A binder for this site on a Pseudomonas carrier domain-containing protein had to cover a largely nonpolar helical surface while accommodating the acidic and polar side chains around it. The binder was a nanobody, numbered here sequentially along its chain, as is the target. All structures were predicted, and every gain or loss in binding came from a computer's evaluation of them rather than from measurement.

Target sequence: MGLSVVEISVEAKVAYILSEYLGVSCKLESCLRIVEDLNVDSMGVVEIVVLIGEEFDIEVPPDQVARWRSVMDIINTVQDVLRR

Starting nanobody: QVQLQESGGGLVQAGGSLRLSCAASGRTDSINDMGWFRKAPGKEREFVAAIYWSDGSTYYADSVKGRFAFSRDNAKNTVYLQMNSLKPEDTAVYYCVAASPTKDPGGRPPFSFYWGQGTQVTVSS

Here is the predicted structure of the unmutated complex.
């Protein structure tokens, strides 16, 4: 199991999950804000947490979720948990 | 700071009904929105329904629209999911979730989430 392959694919997998959730076909830049730019509501964030946790087989840390503002924050959370 | 407990699950025949409850305790004054998710064997956990405190509006996954009704009882800090016309594909563990805004200058809250332990619903054909 190559860690570099996992790290490379984290950004792509997160972007894919978000694009599928949002129903968009365009590339999602990591700087986009989850609520302000993507119009995700509170239950939408919950759904994203669930989808991310199941895709990567991780427990998404609630204290990090409470600070999520952008797509990059989601990517960083996944990378951080996988490095542990 | 919020604890949630689901109840009301069980075994029911297809076409039947169940009413799930989710009782909230702790800092319940901080709850902004609540929802139901479900996890079926071999499937990913999925959104079922949401209720928003601000205007009482409810939203449903397409697969349950017209069959499920989400409601709240403010006096008891309890929400309900009335499930009618149940199908075998509704078989799952059902989880309630509460969203509480973290304080955020400018009124755009990041969210804290609290989950219940789940209640099993089994719909036999």
């Amino acid at each position: 199991m190559g860690l570099s392959v996992v790290e490379i694919s984290v950004e792509a997998k997160v972007a894919y999950i978000l694009s599928e959730y949002l129903g968009v076909s365009c590339k999602l830049e990591s700087c986009l804000r989850i609520v302000e730019d993507l119009n995700v509501d509170s239950m939408g964030v919950v759904e994203i947490v669930v989808l991310i946790g199941e895709e990567f087989d991780i427990e998404v840390p609630p204290d990090q979720v409470a600070r999520w503002r952008s797509v990059m924050d989601i990517i960083n959370t996944v990378q951080d948990v996988l490095r542990r | 700071q919020v604890q949630l407990q689901e109840s009301g699950g069980g075994l029911v025949q297809a076409g039947g009904s169940l009413r799930l409850s989710c009782a909230a305790s702790g800092r319940t004054d901080s709850i902004n929105d609540m929802g139901w998710f479900r996890k079926a064997p071999g499937k990913e956990r999925e959104f079922v329904a949401a209720i928003y405190w601000s205007d009482g509006s409810t939203y449903y996954a397409d697969s349950v629209k017209g069959r499920f009704a989400f409601s709240r009882d403010n006096a008891k800090n309890t929400v309900y999911l009335q499930m009618n016309s149940l199908k075998p594909e509704d078989t799952a563990v059902y989880y309630c979730v509460a969203a509480s805004p973290t304080k955020d200058p400018g009124g755009r809250p990041p969210f804290s989430f609290y989950w219940g332990q789940g209640t099993q619903v089994t719909v036999s054909s």

In the starting model, framework residues F37, R45, F47 and W115 lay against the target helix bearing V46, E47 and V50. CDR1 and CDR2 met the target's D41, S42 and M43, while CDR3 extended across V45 and V65 toward E36 and R69. Each mutant was compared with the template, the best design up to that point. All changes were made in the binder.

## Mutant 1: R108Y

R108 in CDR3 formed a salt bridge with the target's E36 but also lay near its positively charged R33 and R69. With R108Y, predicted affinity was essentially unchanged, and the template was kept. Tyrosine packed against target V35 and E36; losing attraction and repulsion together may have evened out.

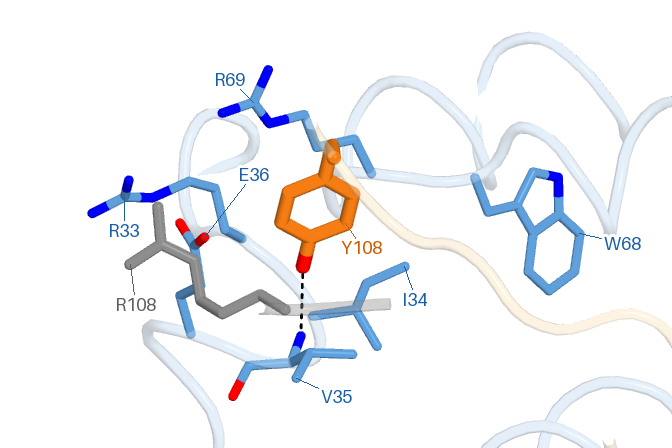
R108Y near target V35, E36 and R69, with the old side chain gray, the new one orange and target residues blue. The close-ups each come from a single predicted structure, whose polar contacts are dashed; the text follows the consensus of the predictions, so the two can differ.

## Mutant 2: D104G and P110S

Both CDR3 residues touched the target's R69, D104 through a salt bridge and P110 through packing. The mutant scored level with the template and was not retained. G104 had no stable contact, while S110 hydrogen-bonded to the backbone of target A66. Either the salt bridge contributed little or the new bond offset its loss.

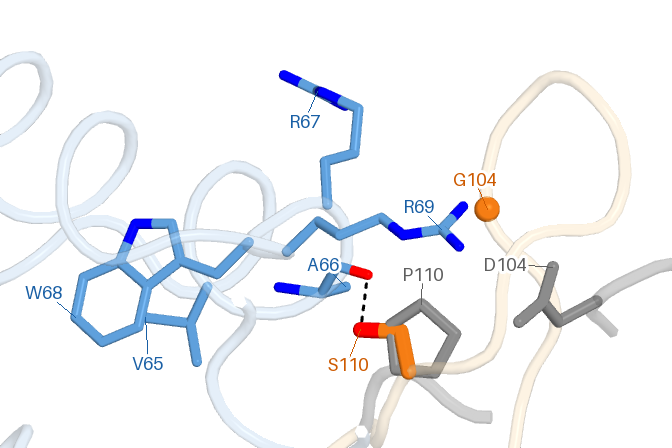
D104G and P110S beside target V65 through R69.

## Mutant 3: M34Y

M34 in CDR1 only grazed the target's M43. Predicted affinity rose with M34Y, which became the template. Tyrosine touched M43 just as lightly, so direct contacts did not explain the gain; support of the binder's own fold was one possibility.

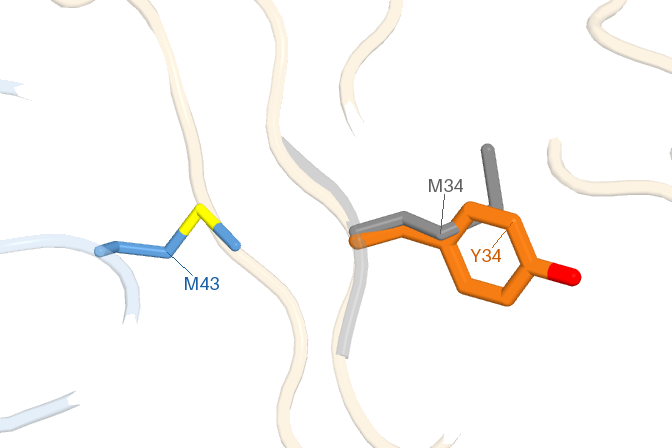
M34Y near target M43.

## Mutant 4: Y34W

Y34W enlarged the aromatic side chain at the fringe of target M43. Predicted affinity held steady, and Y34 stayed. Tryptophan also made only marginal contact, suggesting that either ring suited the position.

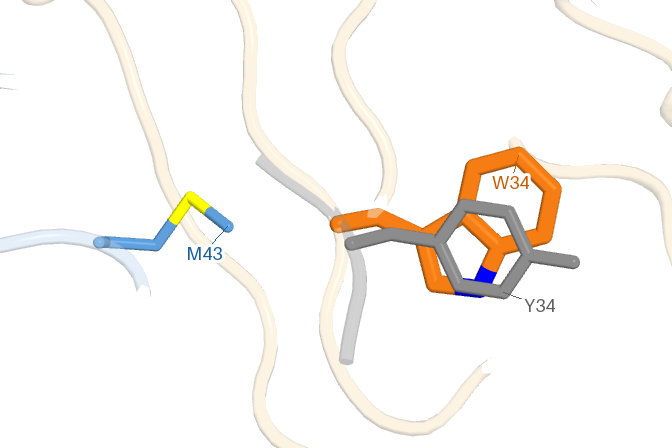
Y34W near target M43.

## Mutant 5: R108M

In this template, R108 packed against target E36 and sat close to the like-charged R69. R108M scored about the same and was set aside. Methionine preserved the E36 packing and hydrogen-bonded to R69 through a backbone group, while the binder's F111 lost contact with target V35.

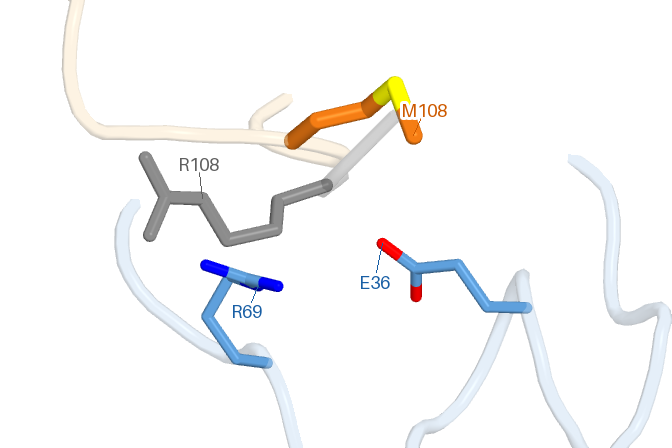
R108M with target E36 and R69.

## Mutant 6: R108Q

R108Q placed a neutral amide where arginine had met target E36 and R69. No appreciable shift in predicted affinity followed, so the template stood. Glutamine merely brushed target V35, implying that the side-chain contacts at 108 were dispensable.

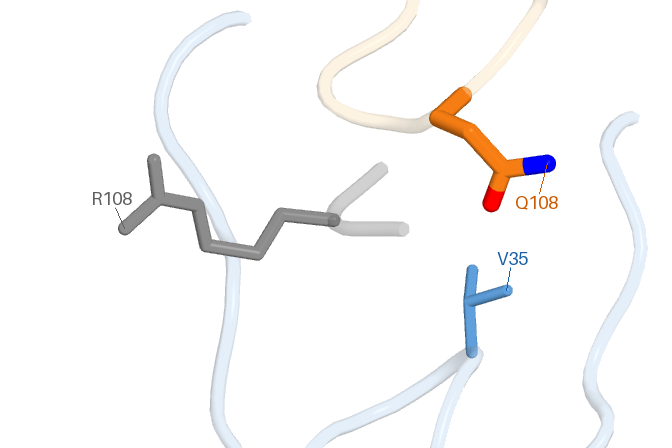
R108Q near target V35.

## Mutant 7: P101I

P101 in CDR3 had no persistent contact with the target. P101I was predicted to boost binding and was carried forward. Isoleucine packed against target S42. The binder's F111 gained packing on V65 and a backbone-to-backbone hydrogen bond with A66, while its F113 shifted from S42 and V45 to V49. Removing proline's constraint may have let the loop settle more closely onto the nonpolar surface.

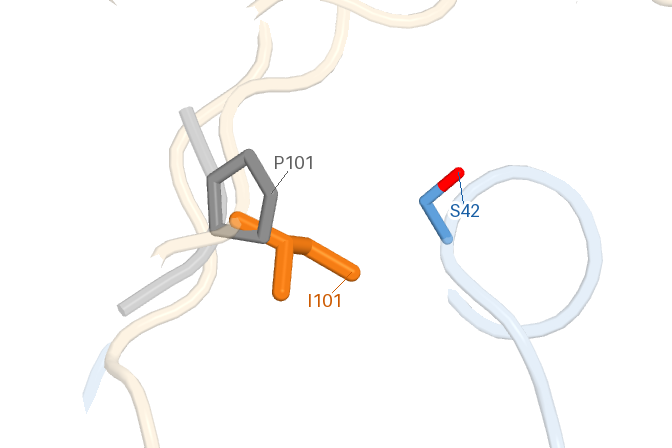
P101I beside target S42.

## Mutant 8: D33T and G35E

In CDR1, D33 packed against and hydrogen-bonded to target S42, and G35 lay at the edge of M43. Predicted affinity fell sharply, and the pair was discarded. No reliable bound structure emerged. A glutamate crowded against a nonpolar surface was a plausible cause, although neither change was tested alone.

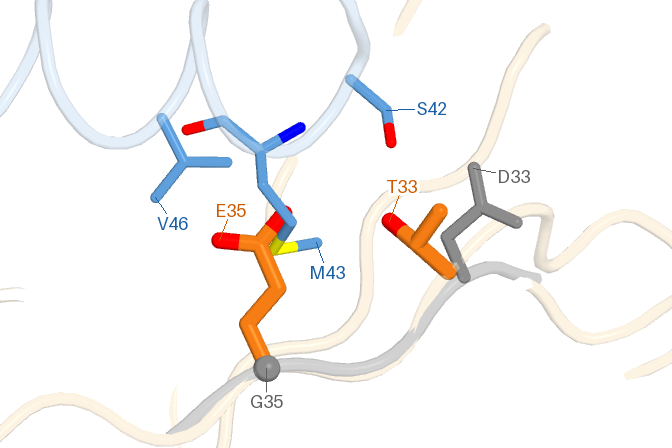
D33T and G35E laid onto the earlier pose, with target S42, M43 and V46.

## Mutant 9: G35I and I101N

These changes replaced the glycine bordering target M43 and the isoleucine resting on S42. The mutant scored far below the template, which was retained. Again the model could not place the binder with confidence. Both mutants that replaced G35 fared this way, hinting at little room there, but each carried another change.

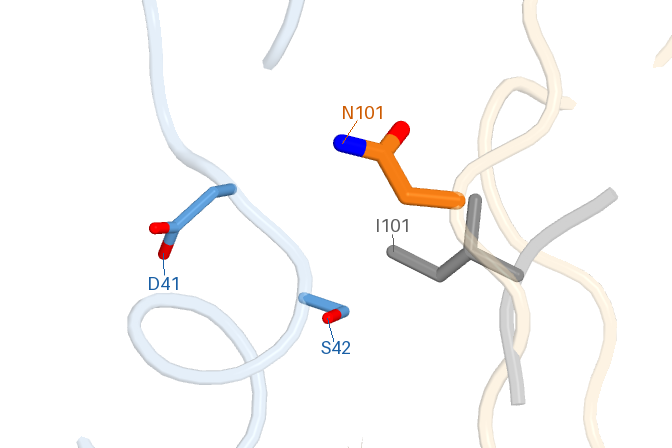
I101N with target D41 and S42.

## Mutant 10: N32D

N32 in CDR1 made no lasting target contact. Predicted affinity was lower with N32D, and it was dropped. Aspartate skimmed target S42, and M43 gained contact with the binder's D33 while losing its Y52. Additional negative charge may have been unfavorable on this acidic surface.

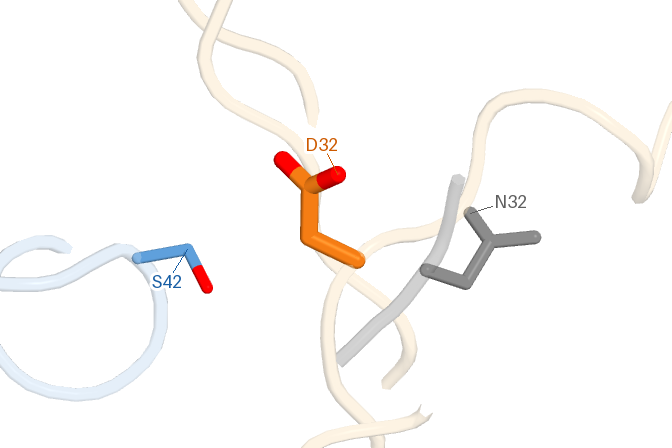
N32D near target S42.

## Mutant 11: R108G and F111V

R108 now rested on target R67 and R69, while F111 covered V45 and V65 and shared a backbone hydrogen bond with A66. Together the changes were predicted to diminish binding, and neither was kept. V111 touched S42 and V45 but lost V65 and A66. A backbone hydrogen bond between G108 and target E36 and a salt bridge from binder D104 to R69 did not compensate. The lost ring was a likely cause, though glycine may also have loosened the loop.

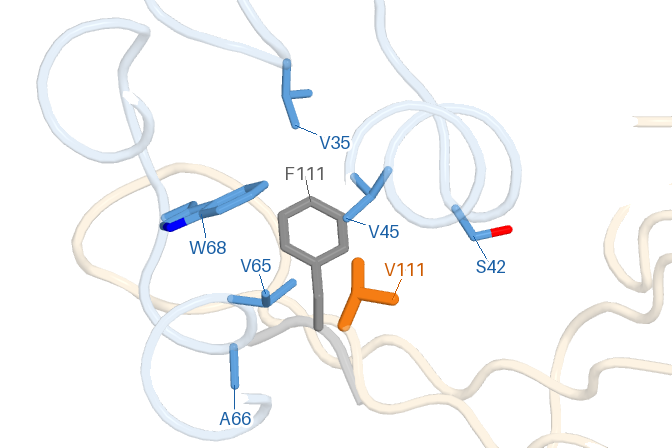
F111V among target S42, V45, V65 and A66.

## Mutant 12: A50G and P109I

A50 in CDR2 packed against target M43, and P109 in CDR3 lightly touched A66. Predicted affinity fell, leaving the template in place. I109 reached target V35, but both G50 and the binder's Y52 lost M43. Uncovering that methionine may have outweighed the new packing, although the changes were not separated.

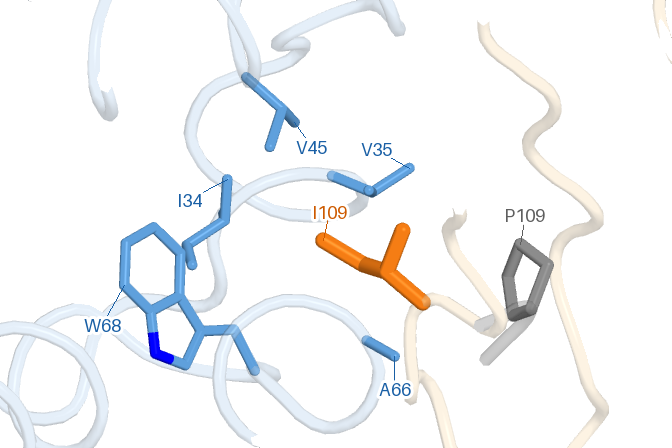
I109 replacing P109 near target V35, V45 and A66.

## Mutant 13: F111H

F111H altered the ring lying on target V45 and V65, beside A66. Predicted affinity was comparable to the template's, so F111 remained. Histidine preserved the valine contacts, packed against A66 and W68, and hydrogen-bonded to the W68 backbone, while binder I101 lost S42. A more polar ring apparently could fill the same space.

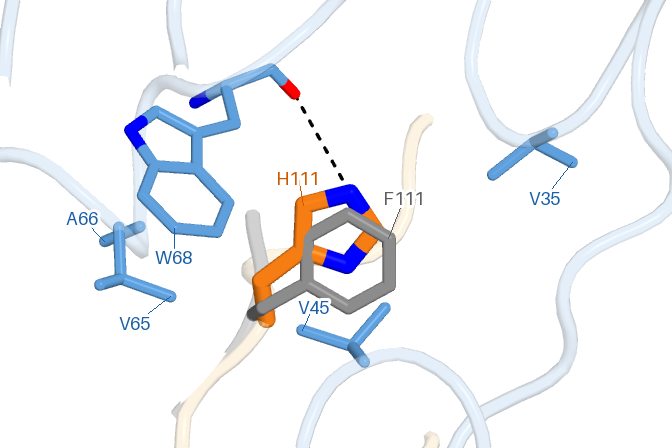
F111H among target V45, V65, A66 and W68.

## Mutant 14: D33K

D33K reversed the charge of the residue hydrogen-bonded to target S42. Predicted affinity was much lower, and the change was rejected. Lysine formed a salt bridge with target D41 and touched M43, but the S42 bond disappeared, as did packing by binder A50 on M43 and Y52 on D41 and M43. Charge complementarity seemed unable to repay that disruption.

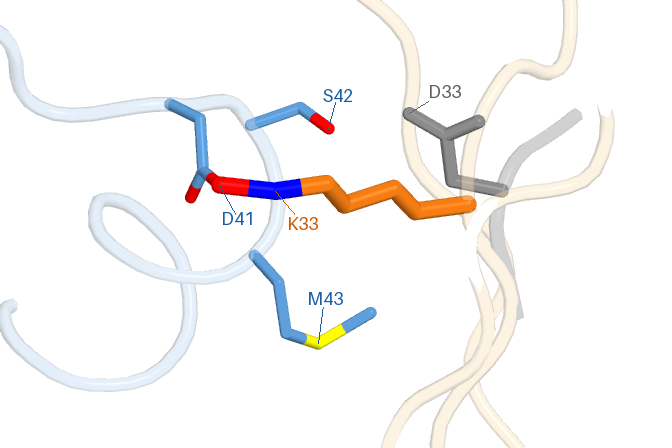
D33K with target D41, S42 and M43.

## Mutant 15: D33S

D33S shortened and neutralized the side chain that bonded to and packed against target S42. It scored below the template and was not adopted. Serine kept the hydrogen bond but lost the packing, and smaller contact shifts appeared elsewhere. That bond alone was apparently insufficient.

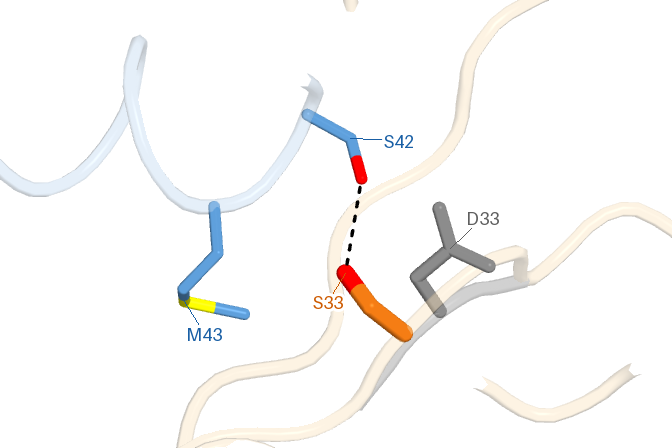
D33S with target S42 and M43.

## Mutant 16: D33Q and P110V

D33 engaged target S42, whereas P110 had only glancing contact with A66. Predicted affinity rose, and this mutant became the template. Q33 hydrogen-bonded to target D41 and S42 and to the backbone of S42 and M43, and packed against D41 and M43. The binder's Y59 gained a hydrogen bond to D41, and its F37 and A99 met M43 as Y52 withdrew from it. V110 remained peripheral. Glutamine's reach and its ability to both donate and accept hydrogen bonds offered a likely explanation, but its effect was not isolated.

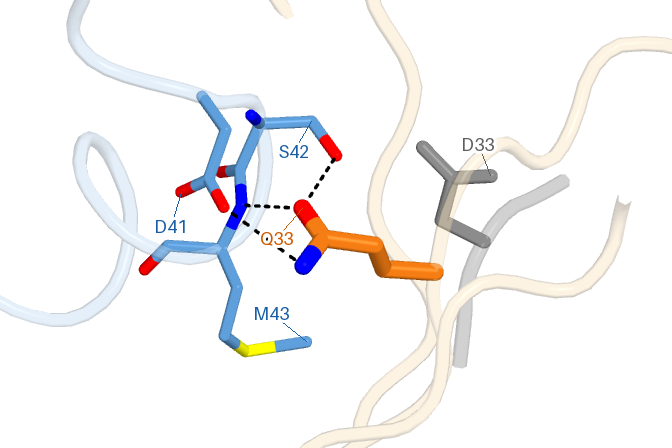
D33Q with target D41, S42 and M43.

## The final design

The best design combined D33Q, M34Y, P101I and P110V. Its predicted affinity was far higher than that of the starting nanobody, and its interface was modelled with confidence.

Final sequence: QVQLQESGGGLVQAGGSLRLSCAASGRTDSINQYGWFRKAPGKEREFVAAIYWSDGSTYYADSVKGRFAFSRDNAKNTVYLQMNSLKPEDTAVYYCVAASITKDPGGRPVFSFYWGQGTQVTVSS

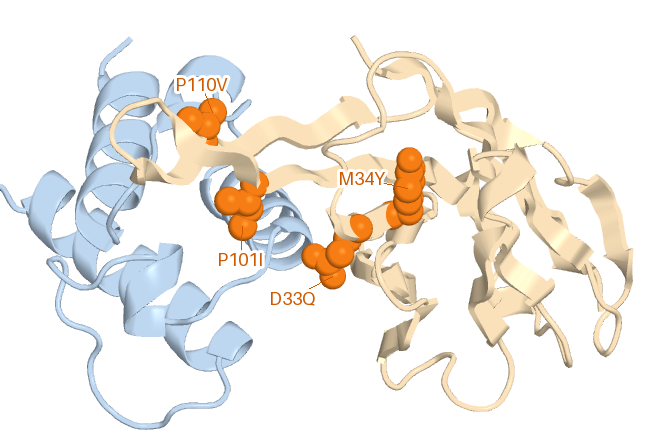
The final complex, with the target pale blue, the binder pale orange and side chains that differ from the start as orange spheres.

## What the predictions favored

The predictions favored nonpolar cover for the target's M43, V45, V46, V49, V50 and V65. Binder F37, A50, V97, A99, F111, F113 and W115 supplied it, although most were never varied. At the target's D41 and S42, the preferred arrangement was a long, neutral hydrogen-bonding side chain at binder position 33, supported by Y52 and Y59, with isoleucine packing from 101. Position 34 did best with an aromatic residue, and 111 accepted phenylalanine or histidine. Position 108 tolerated varied side chains.

The predictions argued against lysine or serine at 33 and aspartate at 32. Evidence from paired changes also cautioned, less firmly, against enlarging G35 or shrinking A50 or F111. Salt bridges were a poor guide to predicted affinity, whereas close packing and neutral hydrogen bonds characterized the best-scoring interface.